Client: My target is a thioredoxin-like fold domain-containing protein from the Patescibacteria group: MRIQLYDRGTPQGKLMFANIEAICQRLQIDYDPEYIQDMNRVYSMGLQGKTILLINNKVALIDKYPPLRELEALISDYIK

The starting nanobody is: QVQLQESGGGLVQAGDSLRLSCAASGRTISEYNMGWFRQAPGKEREFVAASVIYTTYADSVKGRFTISRNNAKNTVYLQMNSLKPEDTAVYYCVAWDAYPSDEDDSDDIEIYWGQGTQVTVSS

How does it sit?

Consultant: All structures and outcomes here are computed predictions, judged at the interface, rather than measurements. Numbering is sequential along each chain. The binder's CDR3 covers the target's helical Leu15 and Asn19 and the loop around Tyr65. CDR2 lies against target Ala22, Gln25 and Arg26, while the framework meets Pro11 and Lys14. Each candidate is compared with the parent, the best design so far.

Client: What do tyrosine 54 to threonine, tryptophan 96 to glycine and aspartate 97 to arginine do together?

Consultant: Tyr54 touches target Gln25, Trp96 rests on Leu15, and both Trp96 and Asp97 hydrogen-bond to Asn19. The predicted interaction loosens. No reliable pose emerges, and blame cannot be divided.

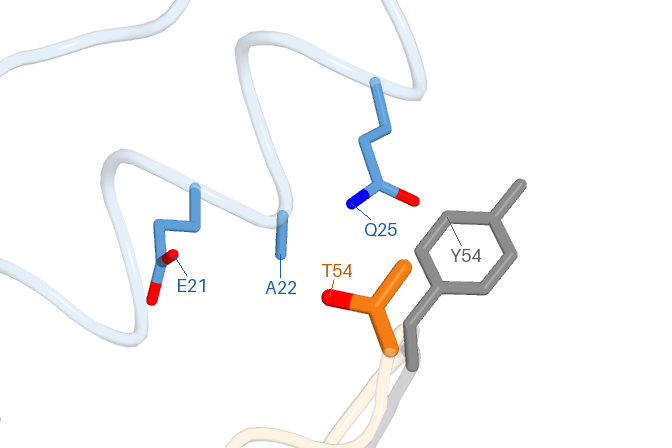
Tyrosine 54 to threonine, overlaid on the parent's pose near target Glu21, Ala22 and Gln25, with the old side chain gray, the new orange and the target blue. The close-ups each come from a single predicted structure, whose polar contacts are dashed; the description keeps to bonds found in a majority of the models.

Client: Is binding tighter or looser with isoleucine 53 to leucine and isoleucine 111 to tryptophan?

Consultant: Ile53 meets target Arg26, and Ile111 meets Gln12 and Leu15. The prediction is looser, with no settled pose to explain why.

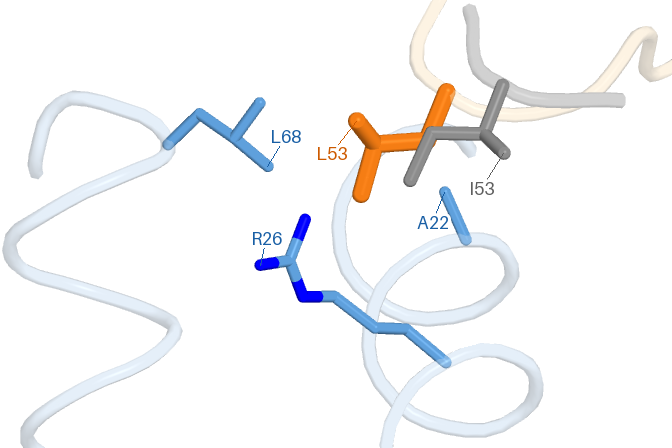
Isoleucine 53 to leucine, beside target Ala22, Arg26 and Leu68.

Client: Suppose aspartate 97 to arginine comes alone?

Consultant: Asp97 touches target Pro67 and hydrogen-bonds to Asn19 and the Leu68 backbone. Binding would probably weaken. The pose becomes uncertain, perhaps because long, positive arginine cannot replace a short hydrogen-bond acceptor.

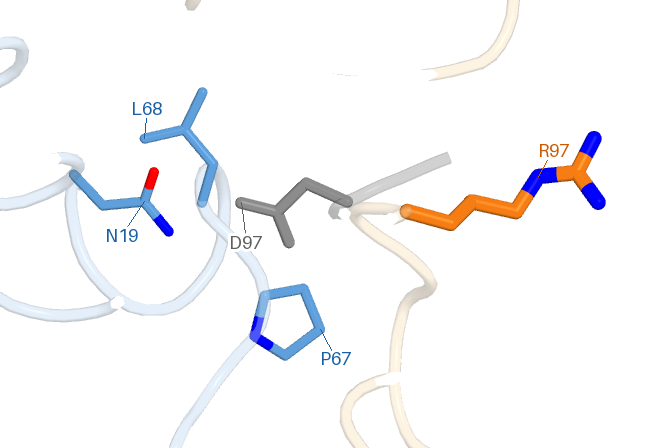
Aspartate 97 to arginine, beside target Asn19, Pro67 and Leu68.

Client: Is affinity gained or lost with alanine 50 to leucine, tryptophan 96 to asparagine and isoleucine 111 to leucine?

Consultant: Ala50 grazes target Ala18, while Trp96 and Ile111 flank Leu15. Predicted affinity falls. No dependable pose remains, though losing the large ring is one possible cause.

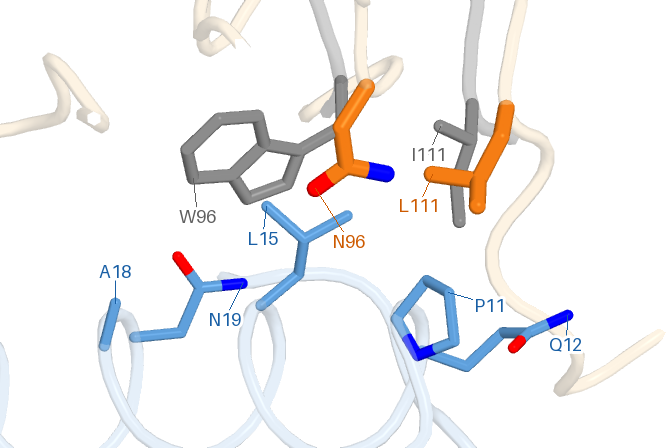
Isoleucine 111 to leucine and tryptophan 96 to asparagine, near target Pro11, Gln12, Leu15, Ala18 and Asn19.

Client: Is isoleucine 53 to tryptophan deleterious?

Consultant: This CDR2 isoleucine leans only on target Arg26. The mutation is predicted to be highly advantageous, and this becomes the parent. Trp53 reaches target Ala22, Ile23, Arg26, Leu68 and Glu72, and the binder's Tyr54 gains Ala22. The broad ring apparently bridges two helices, burying nonpolar surface.

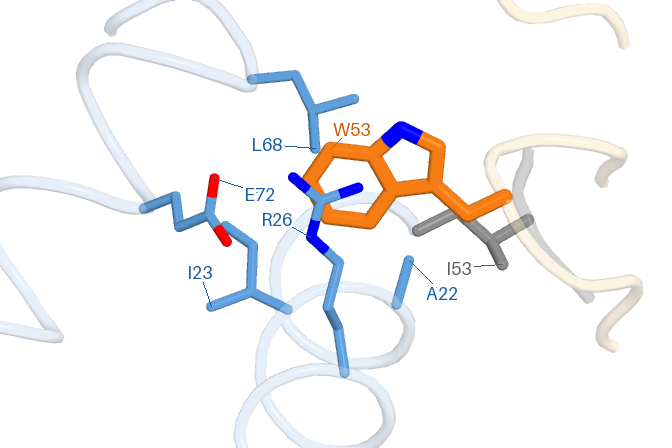
Isoleucine 53 to tryptophan, among target Ala22, Ile23, Arg26, Leu68 and Glu72.

Client: My colleague thinks valine 52 to proline binds more poorly. Does it?

Consultant: Val52 sits against target Ala22 and Leu68. The predictions back your colleague, by a wide margin. No convincing pose survives; proline's constrained backbone may distort CDR2.

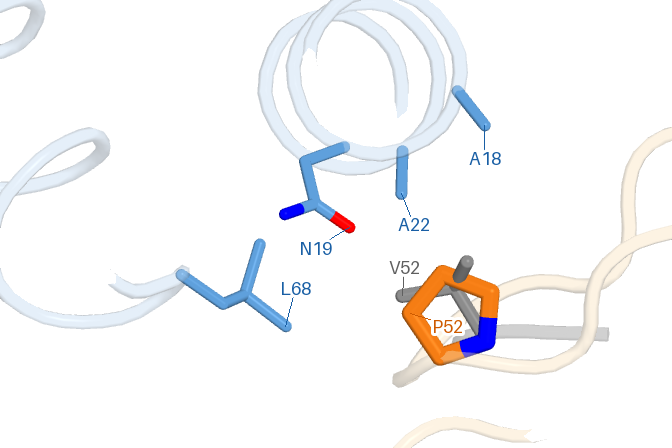
Valine 52 to proline, near target Ala18, Asn19, Ala22 and Leu68.

Client: What do aspartate 104 to arginine and serine 106 to valine do?

Consultant: In CDR3, Asp104 has no lasting partner, and Ser106 brushes target Pro67 and Glu70. The modelled interaction holds, and the parent stays. Arg104 finds no steady contact and Val106 remains marginal, suggesting both are peripheral.

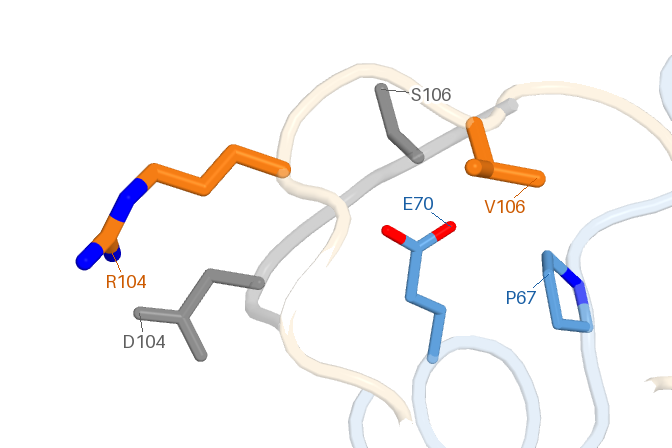
Serine 106 to valine and aspartate 104 to arginine, with target Pro67 and Glu70.

Client: Tighter or looser with asparagine 33 to tyrosine, alanine 50 to glutamate and aspartate 97 to asparagine?

Consultant: Asn33, in CDR1, and Asp97 both hydrogen-bond to target Asn19; Ala50 skims Ala18. Far looser, by prediction. The pose is unresolved, possibly because two partners of Asn19 change at once.

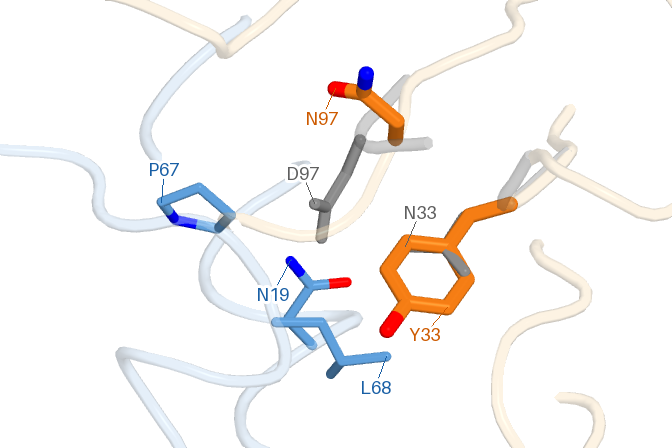
Aspartate 97 to asparagine and asparagine 33 to tyrosine, overlaid on the parent's pose near target Asn19, Pro67 and Leu68.

Client: Suppose tryptophan 96 to glycine comes alone?

Consultant: Trp96 covers target Leu15 and hydrogen-bonds to Asn19. Binding would probably weaken greatly. No trustworthy pose appears, presumably because glycine offers neither packing surface nor a side-chain donor.

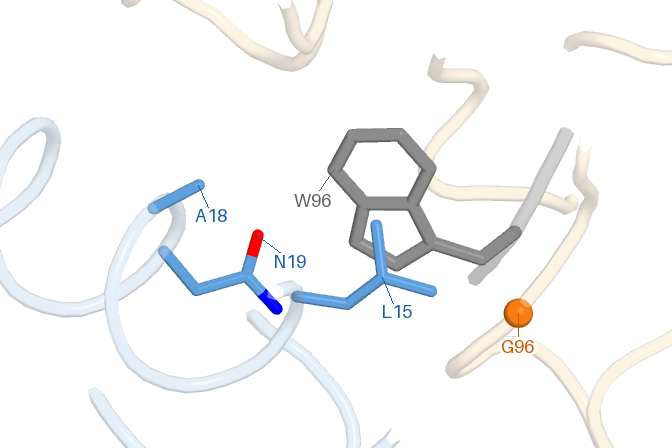
Tryptophan 96 to glycine, beside target Leu15, Ala18 and Asn19.

Client: Does tryptophan 53 to phenylalanine gain or lose affinity?

Consultant: Trp53 spans the patch from target Ala22 to Glu72. The mutation loses much predicted affinity. Phe53 keeps Ala22, Arg26 and Leu68 but misses Ile23 and Glu72, and a new hydrogen bond from binder Tyr99 to target Arg69 does not compensate. The smaller ring seems to lack the reach.

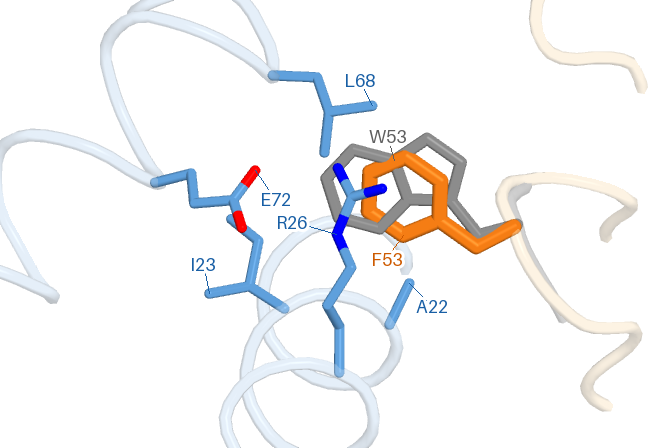
Tryptophan 53 to phenylalanine, among target Ala22, Ile23, Arg26, Leu68 and Glu72.

Client: Are asparagine 33 to serine, alanine 50 to glutamate and aspartate 105 to asparagine deleterious together?

Consultant: Asn33 bonds to target Asn19, Ala50 grazes Ala18, and Asp105 lies near the like-charged Glu70. Yes, the set is predicted to be deleterious. Ser33 loses the hydrogen bond, and Glu50 packs against Ala18 but approaches the target's negative Glu21. These costs may outweigh any repulsion relieved by Asn105.

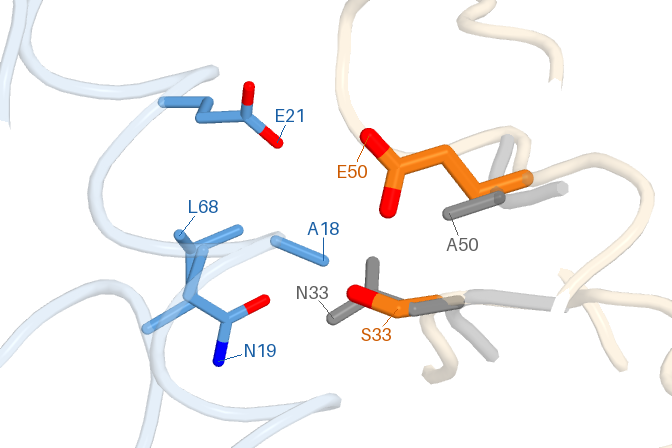
Alanine 50 to glutamate and asparagine 33 to serine, near target Ala18, Asn19, Glu21 and Leu68.

Client: My colleague expects serine 106 to asparagine to bind more poorly. Do you?

Consultant: Ser106 only skims target Pro67 and Glu70. No, predicted binding is comparable, and the parent stays. Asn106 makes no lasting contact, so this side chain probably matters little.

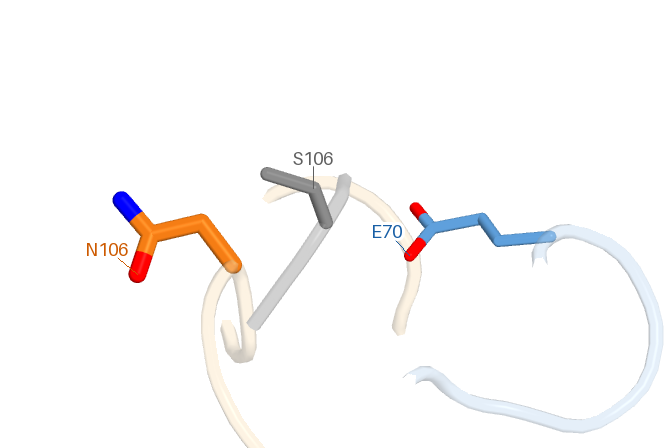
Serine 106 to asparagine, with target Glu70.

Client: What does tyrosine 54 to aspartate do?

Consultant: Tyr54 lies across target Ala22, Gln25 and Arg26. The modelled interaction loosens. Asp54 scarcely reaches Gln25 and forms no salt bridge with Arg26, so ring packing seems more useful here than negative charge.

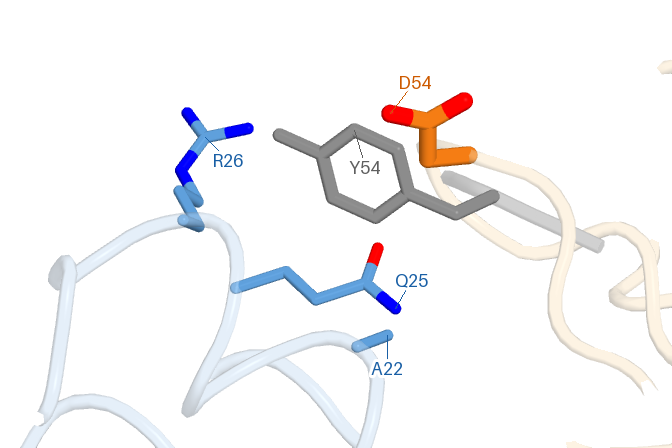
Tyrosine 54 to aspartate, beside target Ala22, Gln25 and Arg26.

Client: Tighter or looser with aspartate 97 to leucine?

Consultant: Asp97 touches target Pro67 and Leu68, bonding to Asn19 and the Leu68 backbone. Much looser, in the prediction. Leu97 merely grazes Pro67, and binder Asn33 also loses Asn19. Binder Ala98 gains backbone bonds to target Leu68 and Arg69, apparently too little to replace the polar network.

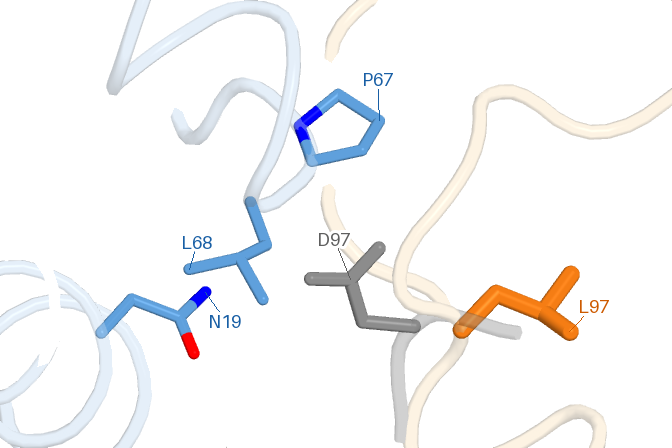
Aspartate 97 to leucine, beside target Asn19, Pro67 and Leu68.

Client: Suppose we combine threonine 56 to serine with isoleucine 109 to methionine?

Consultant: Thr56 touches target Glu21; Ile109 meets Met16 and Tyr65, with a backbone bond to the latter. Binding would likely improve, making this the parent. Ser56 eases off Glu21, while Met109 keeps its partners and adds Leu15. Flexible methionine may fill that hydrophobic patch better, though neither mutation is isolated.

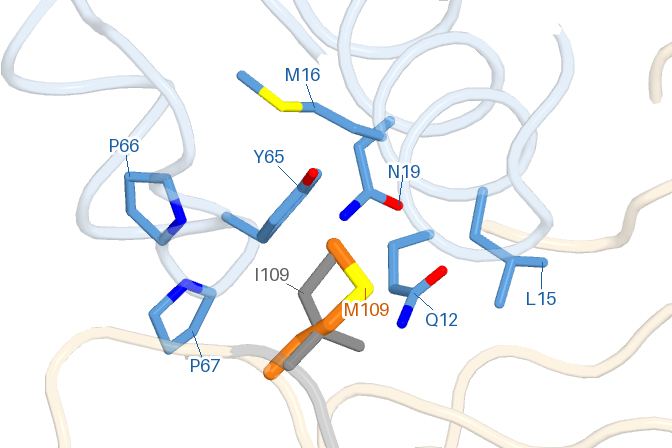
Isoleucine 109 to methionine, among target Gln12, Leu15, Met16, Asn19, Tyr65, Pro66 and Pro67.

Client: Is affinity gained or lost with aspartate 97 to arginine, tyrosine 99 to aspartate and glutamate 110 to lysine?

Consultant: Asp97 bonds to target Asn19 and Leu68; Tyr99 and Glu110 have no steady partners. Predicted affinity rises, and all three join the parent. Asp99 forms a salt bridge with target Arg69, and binder Ala98 bonds to the Leu68 backbone, while Arg97 and Lys110 make no stable contact. Since Arg97 alone fared worse earlier, the salt bridge may be compensating, but the credit cannot be separated.

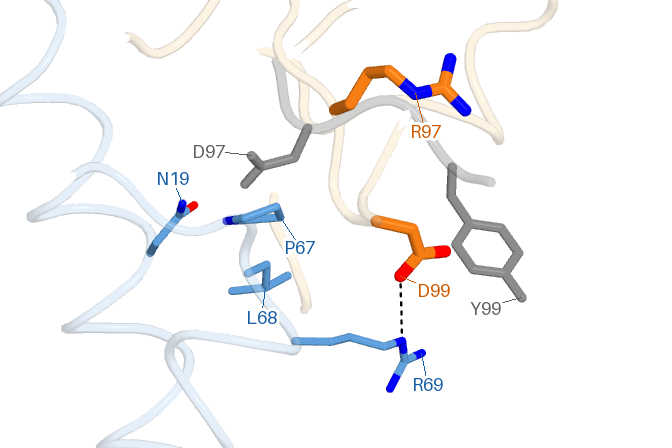
Aspartate 97 to arginine and tyrosine 99 to aspartate, near target Asn19, Pro67, Leu68 and Arg69.

Client: Is tryptophan 96 to leucine deleterious?

Consultant: Trp96 still engages target Leu15 and Asn19. Yes, severely so in the prediction. No firm pose results, suggesting that a smaller hydrophobe cannot replace the ring and its hydrogen bond.

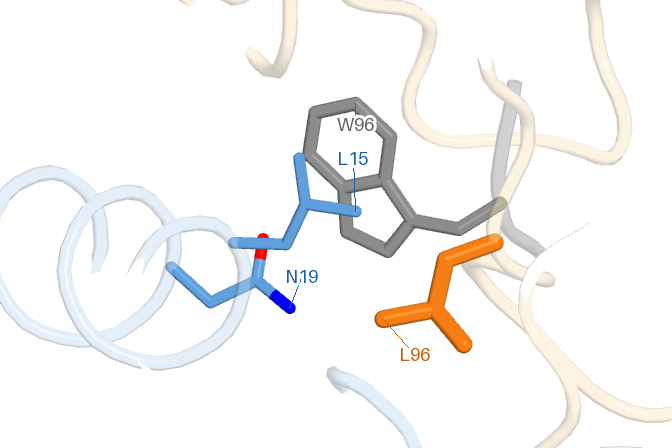
Tryptophan 96 to leucine, beside target Leu15 and Asn19.

Client: Which design is best overall?

Consultant: The one carrying Trp53, Ser56, Arg97, Asp99, Met109 and Lys110. It has a confidently modelled interface and is predicted to bind far better than the start: QVQLQESGGGLVQAGDSLRLSCAASGRTISEYNMGWFRQAPGKEREFVAASVWYTSYADSVKGRFTISRNNAKNTVYLQMNSLKPEDTAVYYCVAWRADPSDEDDSDDMKIYWGQGTQVTVSS

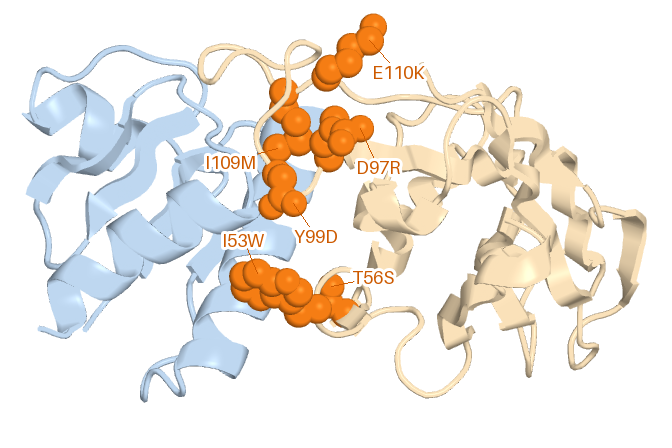
The final complex, with the target pale blue, the binder pale orange and side chains that differ from the start as orange spheres.

Client: What does this target want from a binder?

Consultant: The predictions favor two tryptophans: Trp53, bridging the target's Ile23 and Leu68 helices, and Trp96, covering Leu15 while bonding to Asn19. They favor Val52 and Tyr54 beside target Ala22, and hydrophobic side chains at binder positions 109 and 111 around Leu15. CDR3 seems to need a polar anchor, either Asp97 at target Asn19 and Leu68 or, in the final combination, Asp99 at Arg69. Binder positions 104 and 106 look tolerant. Avoid shrinking either tryptophan, proline at 52, aspartate at 54, replacing Asp97 on its own and, less certainly, negative charge near target Glu21.